# Engineering a nanobody against a histidine kinase

Target, a histidine kinase from Thermoproteaceae (possibly a single domain): MVAPAGGLKAGDLVRRPPVTITPQATLLEAVDRLVEHNIGALVVVRPEEPDAALAVISERDVVKALNMRMALSSPVEAFMSPGVISVEASEPVSRAAELMWRYNIRHLVVTKGGRLYGVISIRDLLRPESLKSLCRSQ

Starting nanobody, numbered sequentially like the target: EVQLVESGGGLVQPGGSLRLSCAASGFLLSEAWTSWVRQAPGKGLEWIGRIRNDGKTAYNPSLQSLVTISRDNSKNTLYLQMNSLRAEDTATYYCARFMTSYGGEFYWGQGTTVTVSS

Folding the sequences together gives this model.
């Protein structure tokens, strides 16, 4: 088999709407939102363009900021940078896995028609349906 | 290797001005967002402002009237102009390239110390 069987797409792994935060929100608010929603990453968006992801802020990013003793009042834009890595919802799960590996990232933005659709994690790739799709090309 | 090297700190009288420099290597400032932050003795890091890859700036509102961030792309050097300095501006000043979705590498320099003595 030269190509993967018609399988799971990146968008199929999205189980929830993305949890977002603005560039002007505080580090403390980022902590609160991660805990409140029991999630590992937030998508930074401007209020006027909520479908355009500016950055991803993960739990790891928050821990690093706290380790550097950044003030809790620091805005998210102080420690975000451009360069969201994304995958279209219609692309195969294997593409998402490739991007996470290539860029050494654990969270990937999913877009649908170029618009923010969700976030998937490396843990989502470990779900049985995802593993079956990834292994099918062997 | 990514490096950020701050310079230009020193002793300055209240009301004075000072320009800090940050020489970047291993990446282009024109392709990244970079920030200035500072740390006063015994305190946490305070964000001063940032400059986007396209040159647009944003500042901490409490410092906006006192600071200007600029960049010289040909020298790959970031600048922080500070005016009307006060004793509370005494701190170590760092330029930084913080968190990125590209694997979370985190870069900042050794800092340069500014002392404002009355």
């Amino acid at each position: 088999m030269v190509a993967p069987a018609g399988g799971l797409k990146a968008g199929d792994l999205v189980r929830r709407p993305p949890v977002t935060i603005t560039p002007q929100a505080t580090l403390l608010e980022a902590v609160d939102r991660l805990v409140e929603h029991n999630i590992g990453a937030l998508v930074v968006v401007r209020p006027e363009e909520p479908d355009a992801a500016l950055a991803v802020i993960s739990e790891r990013d928050v821990v690093k900021a706290l380790n550097m003793r950044m003030a809790l009042s620091s805005p998210v834009e102080a420690f975000m940078s451009p360069g969201v890595i994304s995958v279209e919802a219609s692309e195969p799960v294997s593409r998402a896995a490739e991007l996470m590996w290539r860029y050494n990232i654990r969270h990937l933005v999913v877009t649908k028609g170029g618009r923010l659709y969700g976030v998937i994690s490396i843990r989502d790739l470990l779900r049985p349906e995802s593993l079956k799709s990834l292994c099918r090309s062997q | 290797e990514v490096q950020l090297v701050e310079s230009g700190g020193g002793l300055v009288q209240p009301g004075g001005s000072l320009r800090l420099s940050c020489a970047a290597s291993g990446f282009l400032l024109s392709e990244a967002w970079t920030s200035w932050v500072r740390q006063a003795p015994g305190k946490g890091l305070e964000w001063i402002g940032r400059i986007r890859n396209d040159g647009k700036t944003a500042y901490n509102p409490s410092l906006q009237s006192l600071v200007t961030i600029s960049r010289d792309n040909s020298k790959n050097t970031l600048y922080l102009q500070m005016n009307s300095l006060r004793a509370e501006d005494t701190a170590t000043y760092y330029c930084a390239r913080f968190m990125t979705s590209y694997g979370g590498e985190f870069y900042w320099g050794q800092g340069t110390t500014v002392t404002v003595s009355s």

All structures and effects on binding are computational predictions rather than measurements.

## Mutant 1

Phe98Gly, Met99Gly, Ser101Pro and Gly103Asn, applied to the nanobody's CDR3 loop, yield a predicted looser binder. Originally, Phe98 rests on target Ala78 and Phe79, Met99 on target Asp61 and Phe79, and Ser101 hydrogen-bonds to the backbone of target Gly83. Losing these side chains together may cost too much, but the mutant cannot be placed reliably. The starting nanobody remains the working design.

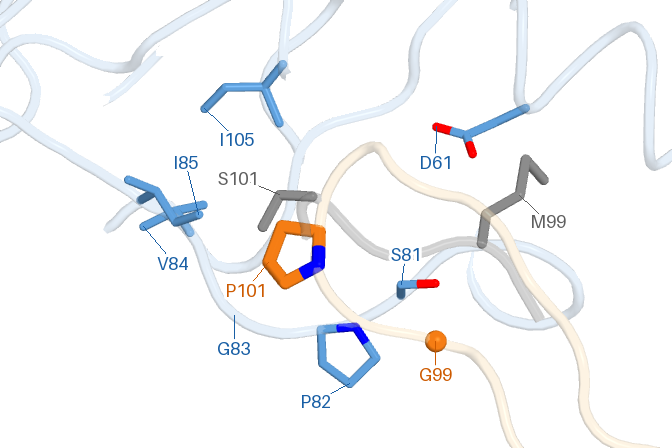
Ser101Pro and Met99Gly near target Asp61, Ser81 and Gly83, with old side chains gray, new ones orange and target residues blue. In every panel, a dashed line is a polar contact in that particular model; the text follows the consensus of the predictions, so the two can differ.

## Mutant 2

The binder bearing Thr100Ser, Tyr102Val and Phe106Arg is predicted to engage the target less tightly than the working design does. Its binding geometry is uncertain. It may miss the hydrophobic packing of Tyr102 against target Ile85 and Tyr103, and of Phe106 against target Met68.

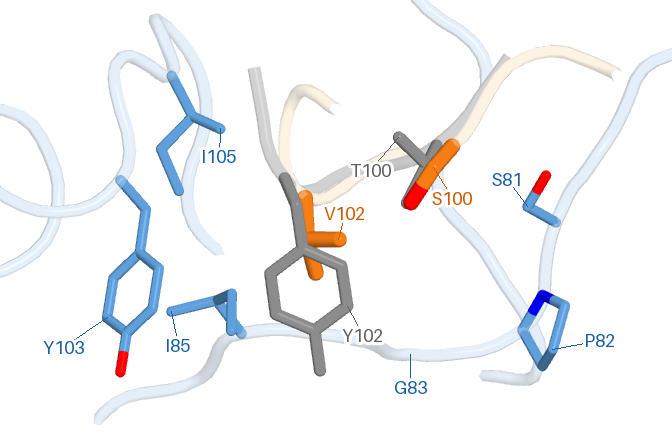
Tyr102Val and Thr100Ser near target Ser81, Ile85 and Tyr103.

## Mutant 3

If we introduce Phe98Trp, Ser101Gly, Tyr102Phe and Phe106Ile, we expect looser binding. Positions 98, 102 and 106 stay hydrophobic, which suggests that this property alone is insufficient. Without a dependable model of the complex, no single substitution can be blamed.

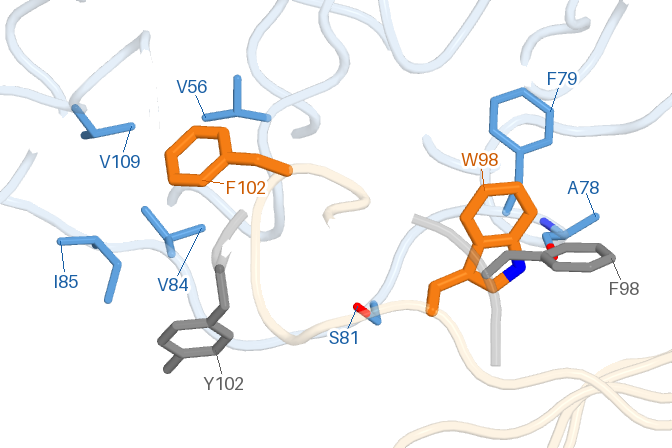
Tyr102Phe and Phe98Trp, overlaid on the earlier pose, near target Ala78, Phe79 and Ile85.

## Mutant 4

Carrying Ser101Phe and Tyr102Val, the modelled complex appears about as stable as that of the working design. Val102 only grazes target Tyr103, while Phe101 gives up serine's hydrogen bond and takes over the packing against target Ile85. One ring may compensate for the other. The pair is not kept.

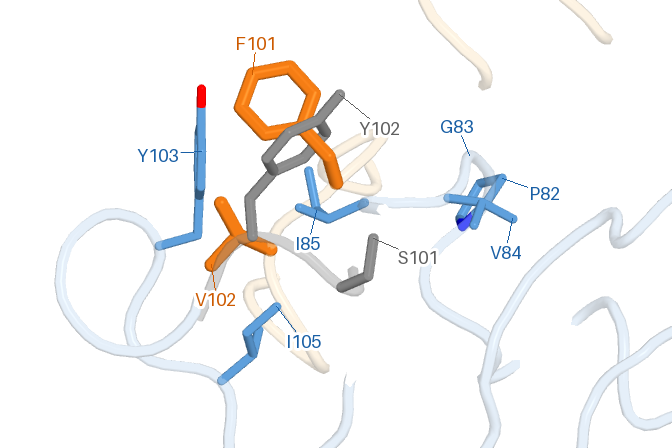
Ser101Phe and Tyr102Val near target Gly83, Ile85 and Tyr103.

## Mutant 5

Phe98Met and Ser101Met together yield a predicted looser binder. Flexible chains replace the ring lying on target Ala78 and Phe79 and the hydroxyl bonded to target Gly83. No reliable arrangement emerges to show which change matters.

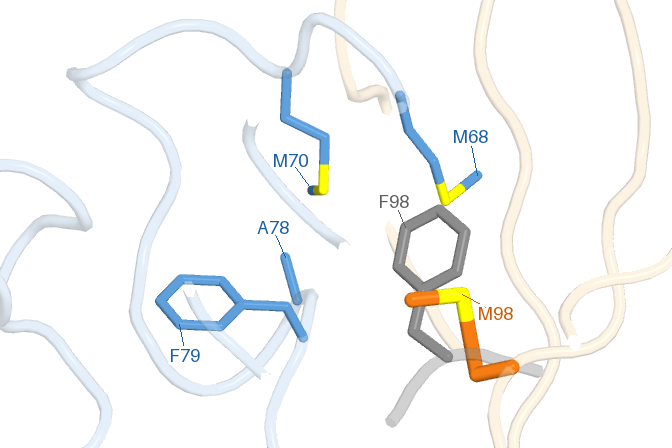
Phe98Met near target Met68, Ala78 and Phe79.

## Mutant 6

The binder bearing Ala58Arg, in CDR2, is predicted to engage the target more tightly. Alanine scarcely reaches target Glu77, whereas arginine lies against it and forms a salt bridge, joining the one from binder Arg50. This charge pairing probably explains the gain. Elsewhere, binder Thr100 settles against target Asp61 and Phe79, and binder Arg52 approaches the similarly charged target Arg46. Ala58Arg enters the working design.

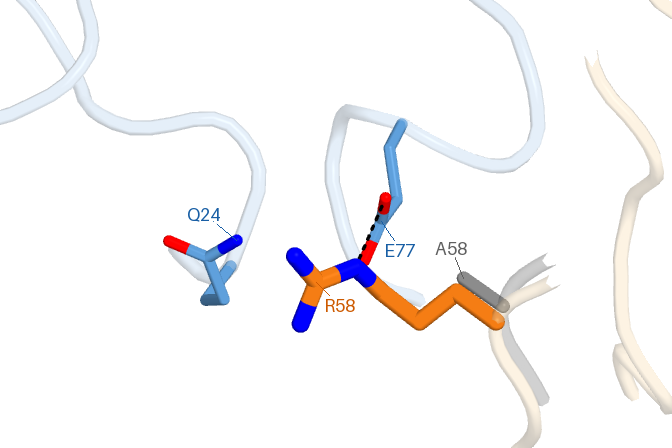
Ala58Arg near target Gln24 and Glu77.

## Mutant 7

If we introduce Trp33Phe, Gly103Ala and Gly104Glu, predicted binding holds about steady. In CDR1, Phe33 preserves tryptophan's contacts with target Met80 and Pro82, suggesting that a smaller ring can serve. Ala103 exchanges a backbone hydrogen bond to target Lys64 for contact with target Asn104. Glu104 retains its backbone bond to that lysine without adding a salt bridge. None is carried forward.

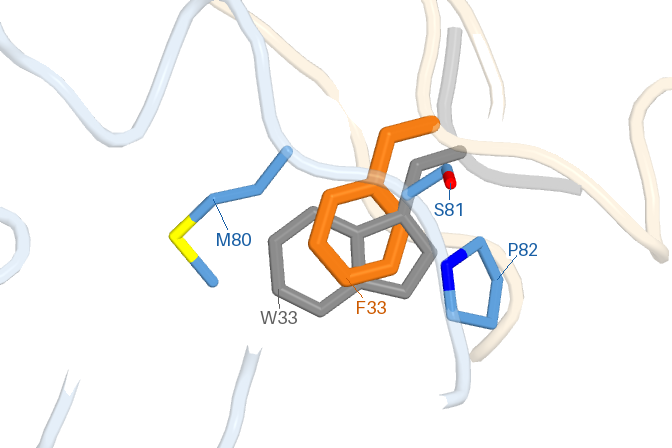
Trp33Phe near target Met80, Ser81 and Pro82.

## Mutant 8

Carrying Phe98His and Glu105Asn, the modelled complex appears less stable. In the working design, Phe98 now lies against target Met68 and Phe79. His98 instead meets target Ala78 and hydrogen-bonds to the Met80 backbone, while Asn105 bonds to target Lys64. The binder shifts and its Thr100 loses its packing, which may outweigh the new bonds.

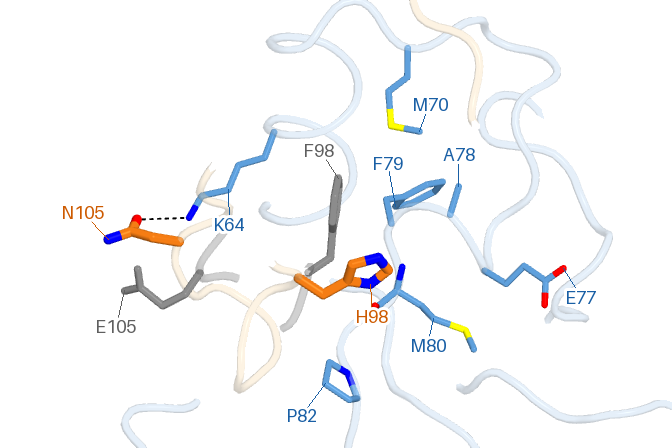
Phe98His and Glu105Asn near target Lys64, Ala78 and Met80.

## Mutant 9

Phe98Gln, Ser101Gly and Tyr102Lys yield a binder expected to hold the target more loosely. Gln98 bonds to the target backbone at Glu77 and Met80, but Gly101 loses serine's hydrogen bonds and Lys102 lacks tyrosine's contact with target Ile85. The binder shifts again, and the polar gains apparently fail to cover the losses.

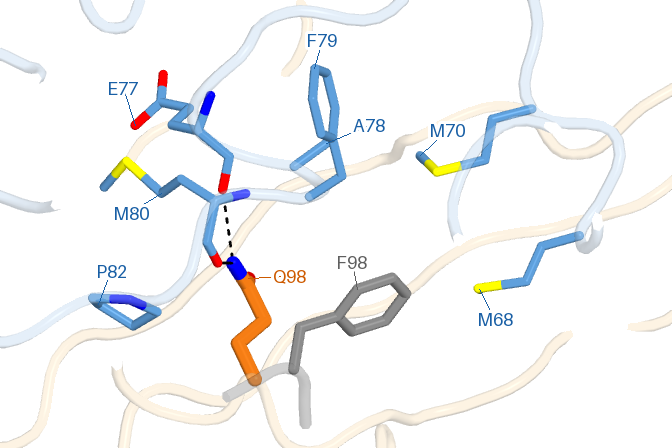
Phe98Gln near target Glu77, Phe79 and Met80.

## Mutant 10

The binder bearing Trp33Phe and Phe98Ile is predicted to engage the target far less tightly, and its position is unresolved. Because Phe33 is tolerated in mutant 7, suspicion falls on the branched Ile98, which may fit poorly beside target Met68 and Phe79. Neither substitution is tested alone, however.

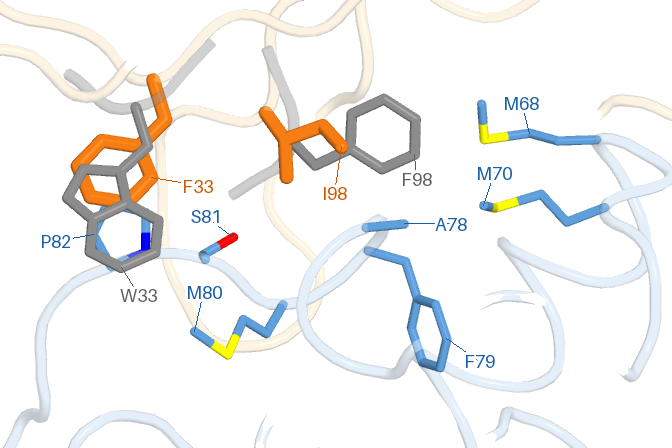
Phe98Ile and Trp33Phe near target Met68, Phe79 and Pro82.

## Mutant 11

If we introduce Arg52Thr, Phe98Gly, Gly103Asn and Phe106His, we expect tighter binding. Thr52 removes a likely repulsion from target Arg46. Gly98 keeps a backbone hydrogen bond to target Ser81, while His106 touches target Met68 and Phe79, the pair that Phe98 vacates. Asn103 makes no lasting contact, but binder Trp33 gains contacts with target Leu54, Glu77 and Ser81.

All four substitutions are kept. Two also occur in mutant 1, so their value probably depends on their neighbors.

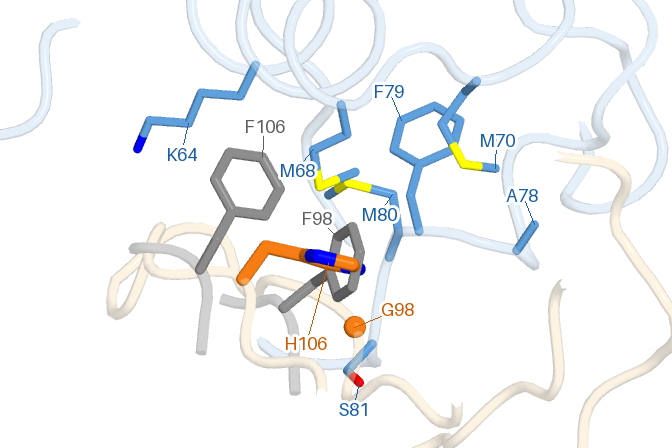
Phe98Gly and Phe106His near target Met68, Phe79 and Ser81.

## Mutant 12

Carrying Trp33Leu, Arg58Lys, Ser101Ile and Tyr102Met, the modelled complex appears far less stable. The substitutions remove the rings on target Pro82 and Ile85 and the hydroxyl bonded to target Gly83, and alter the salt-bridge partner of target Glu77. The mutant has no trustworthy placement, and these effects cannot be separated.

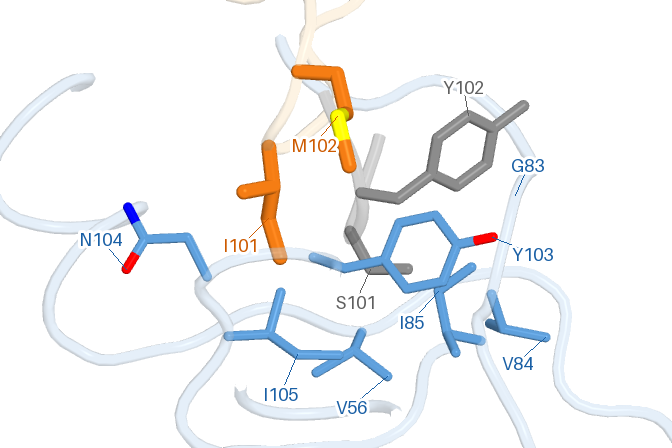
Ser101Ile and Tyr102Met, overlaid on the earlier pose, near target Gly83, Ile85 and Tyr103.

## Mutant 13

Gly98His and Met99Gly, applied to the working design, yield a predicted tighter binder. His98 contacts target Ala78 and bonds to the Met80 backbone. Gly99 surrenders methionine's extensive contacts, yet binder Ser101 gains packing against target Gly83 and Val84, and binder His106 bonds to the backbone of target Phe79.

His98 makes the same contacts in mutant 8, so the surrounding loop, now with a flexible glycine, may accommodate it better. Both substitutions are kept.

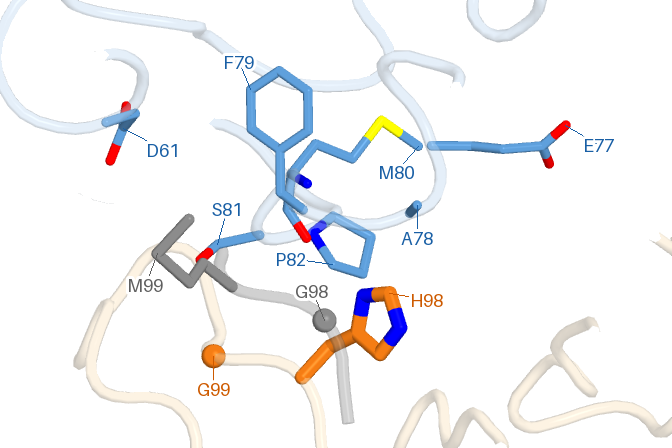
Met99Gly and Gly98His near target Ala78, Phe79 and Met80.

## Mutant 14

The binder bearing Lys56Asp, Ser101Pro and Gly104Thr is predicted to engage the target more tightly. Pro101 covers target Gly83, Val84 and Ile85 as serine does, and may stiffen the loop. Thr104 rests against target Ser81, which glycine only brushes. Position 56 has no persistent contact before or after, so its role is unexplained. All three are carried forward.

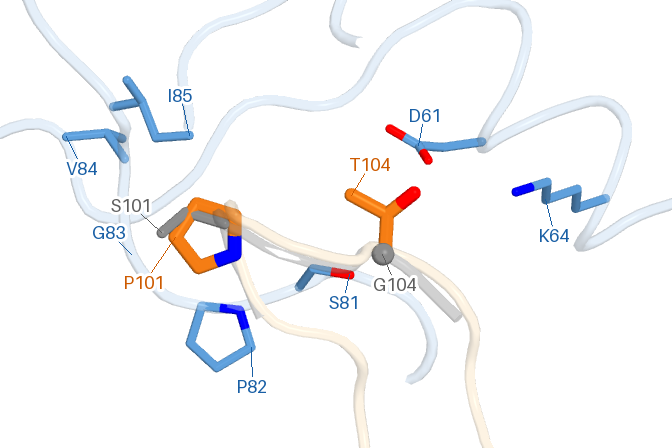
Ser101Pro and Gly104Thr near target Ser81, Gly83, Val84 and Ile85.

## Mutant 15

If we introduce Pro101Leu and Glu105Pro, we expect looser binding. Leu101 still meets target Ile85 and adds a backbone bond to target Ser81, but leaves target Gly83 and Val84. Pro105 abolishes a salt bridge to target Lys64, and binder Thr104 loses its packing. Any of these losses could contribute.

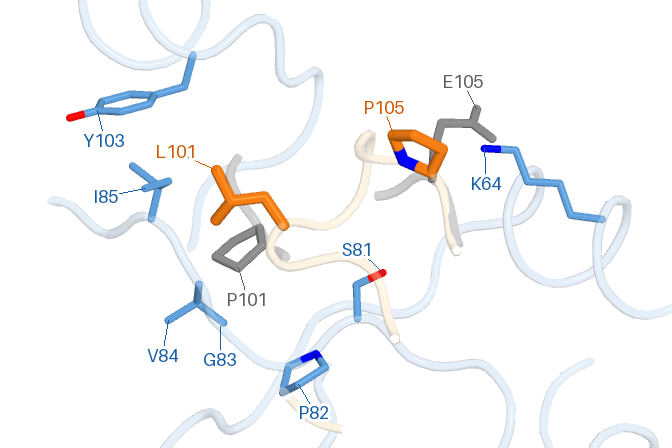
Pro101Leu and Glu105Pro near target Lys64, Ser81 and Ile85.

## Mutant 16

Carrying Trp33Val and Pro101Ser, the modelled complex appears less stable. The small Val33 reaches target Pro82 but no longer Met80. Ser101 retains proline's contacts and adds a backbone bond to target Pro82, so the cost plausibly lies in the missing aromatic ring, a more mobile loop, or both.

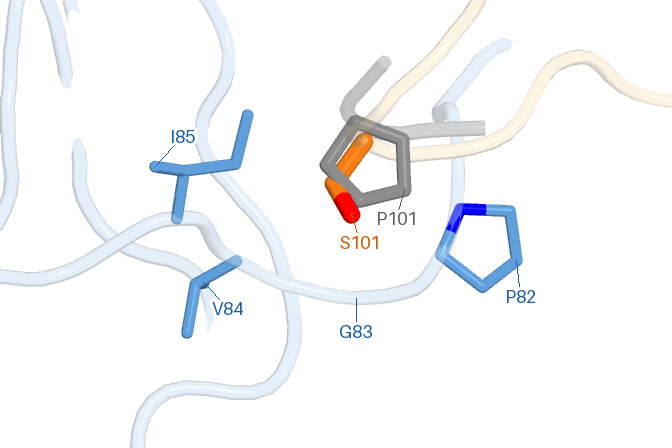
Pro101Ser near target Pro82, Gly83, Val84 and Ile85.

## What the target wants from a binder

The best design is mutant 14, predicted to bind far better than the starting nanobody. It carries Arg52Thr, Lys56Asp, Ala58Arg, Phe98His, Met99Gly, Ser101Pro, Gly103Asn, Gly104Thr and Phe106His.

Final sequence: EVQLVESGGGLVQPGGSLRLSCAASGFLLSEAWTSWVRQAPGKGLEWIGRITNDGDTRYNPSLQSLVTISRDNSKNTLYLQMNSLRAEDTATYYCARHGTPYNTEHYWGQGTTVTVSS

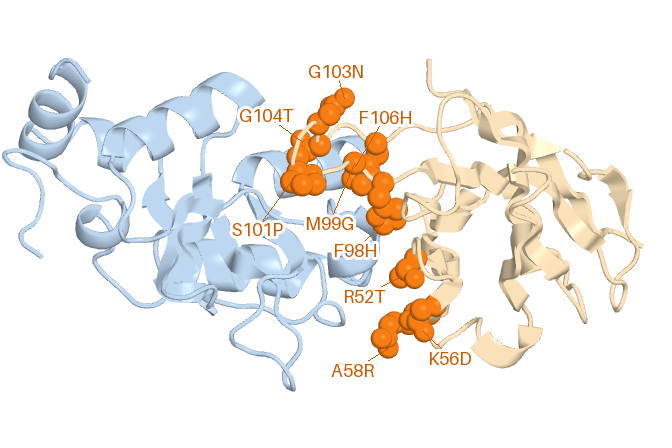
The final complex, with the target pale blue, the binder pale orange and side chains that differ from the start as orange spheres.

The predictions favor positive charge beside target Glu77, supplied by binder Arg50 and Arg58, the latter being the only substitution tested alone. They also favor an aromatic ring at binder position 33 over target Met80 and Pro82. Hydrophobic framework residues, never varied, support the interface: Leu45 and Trp108 meet target Met68, and Trp47 meets target Pro75, Glu77 and Ala78.

In CDR3, the favored combination has His98 and His106 hydrogen-bonding to the target backbone, with glycine at 99. Pro101 and Tyr102 cover the patch around target Ile85, Thr104 packs against target Ser81, and Glu105 pairs with target Lys64.

The predictions argue against aliphatic residues at 33, against removing the ring at 102 without replacing its packing, and perhaps against positive charge near target Arg46. Most of these preferences come from grouped substitutions, so CDR3 residues are best chosen together with their neighbors.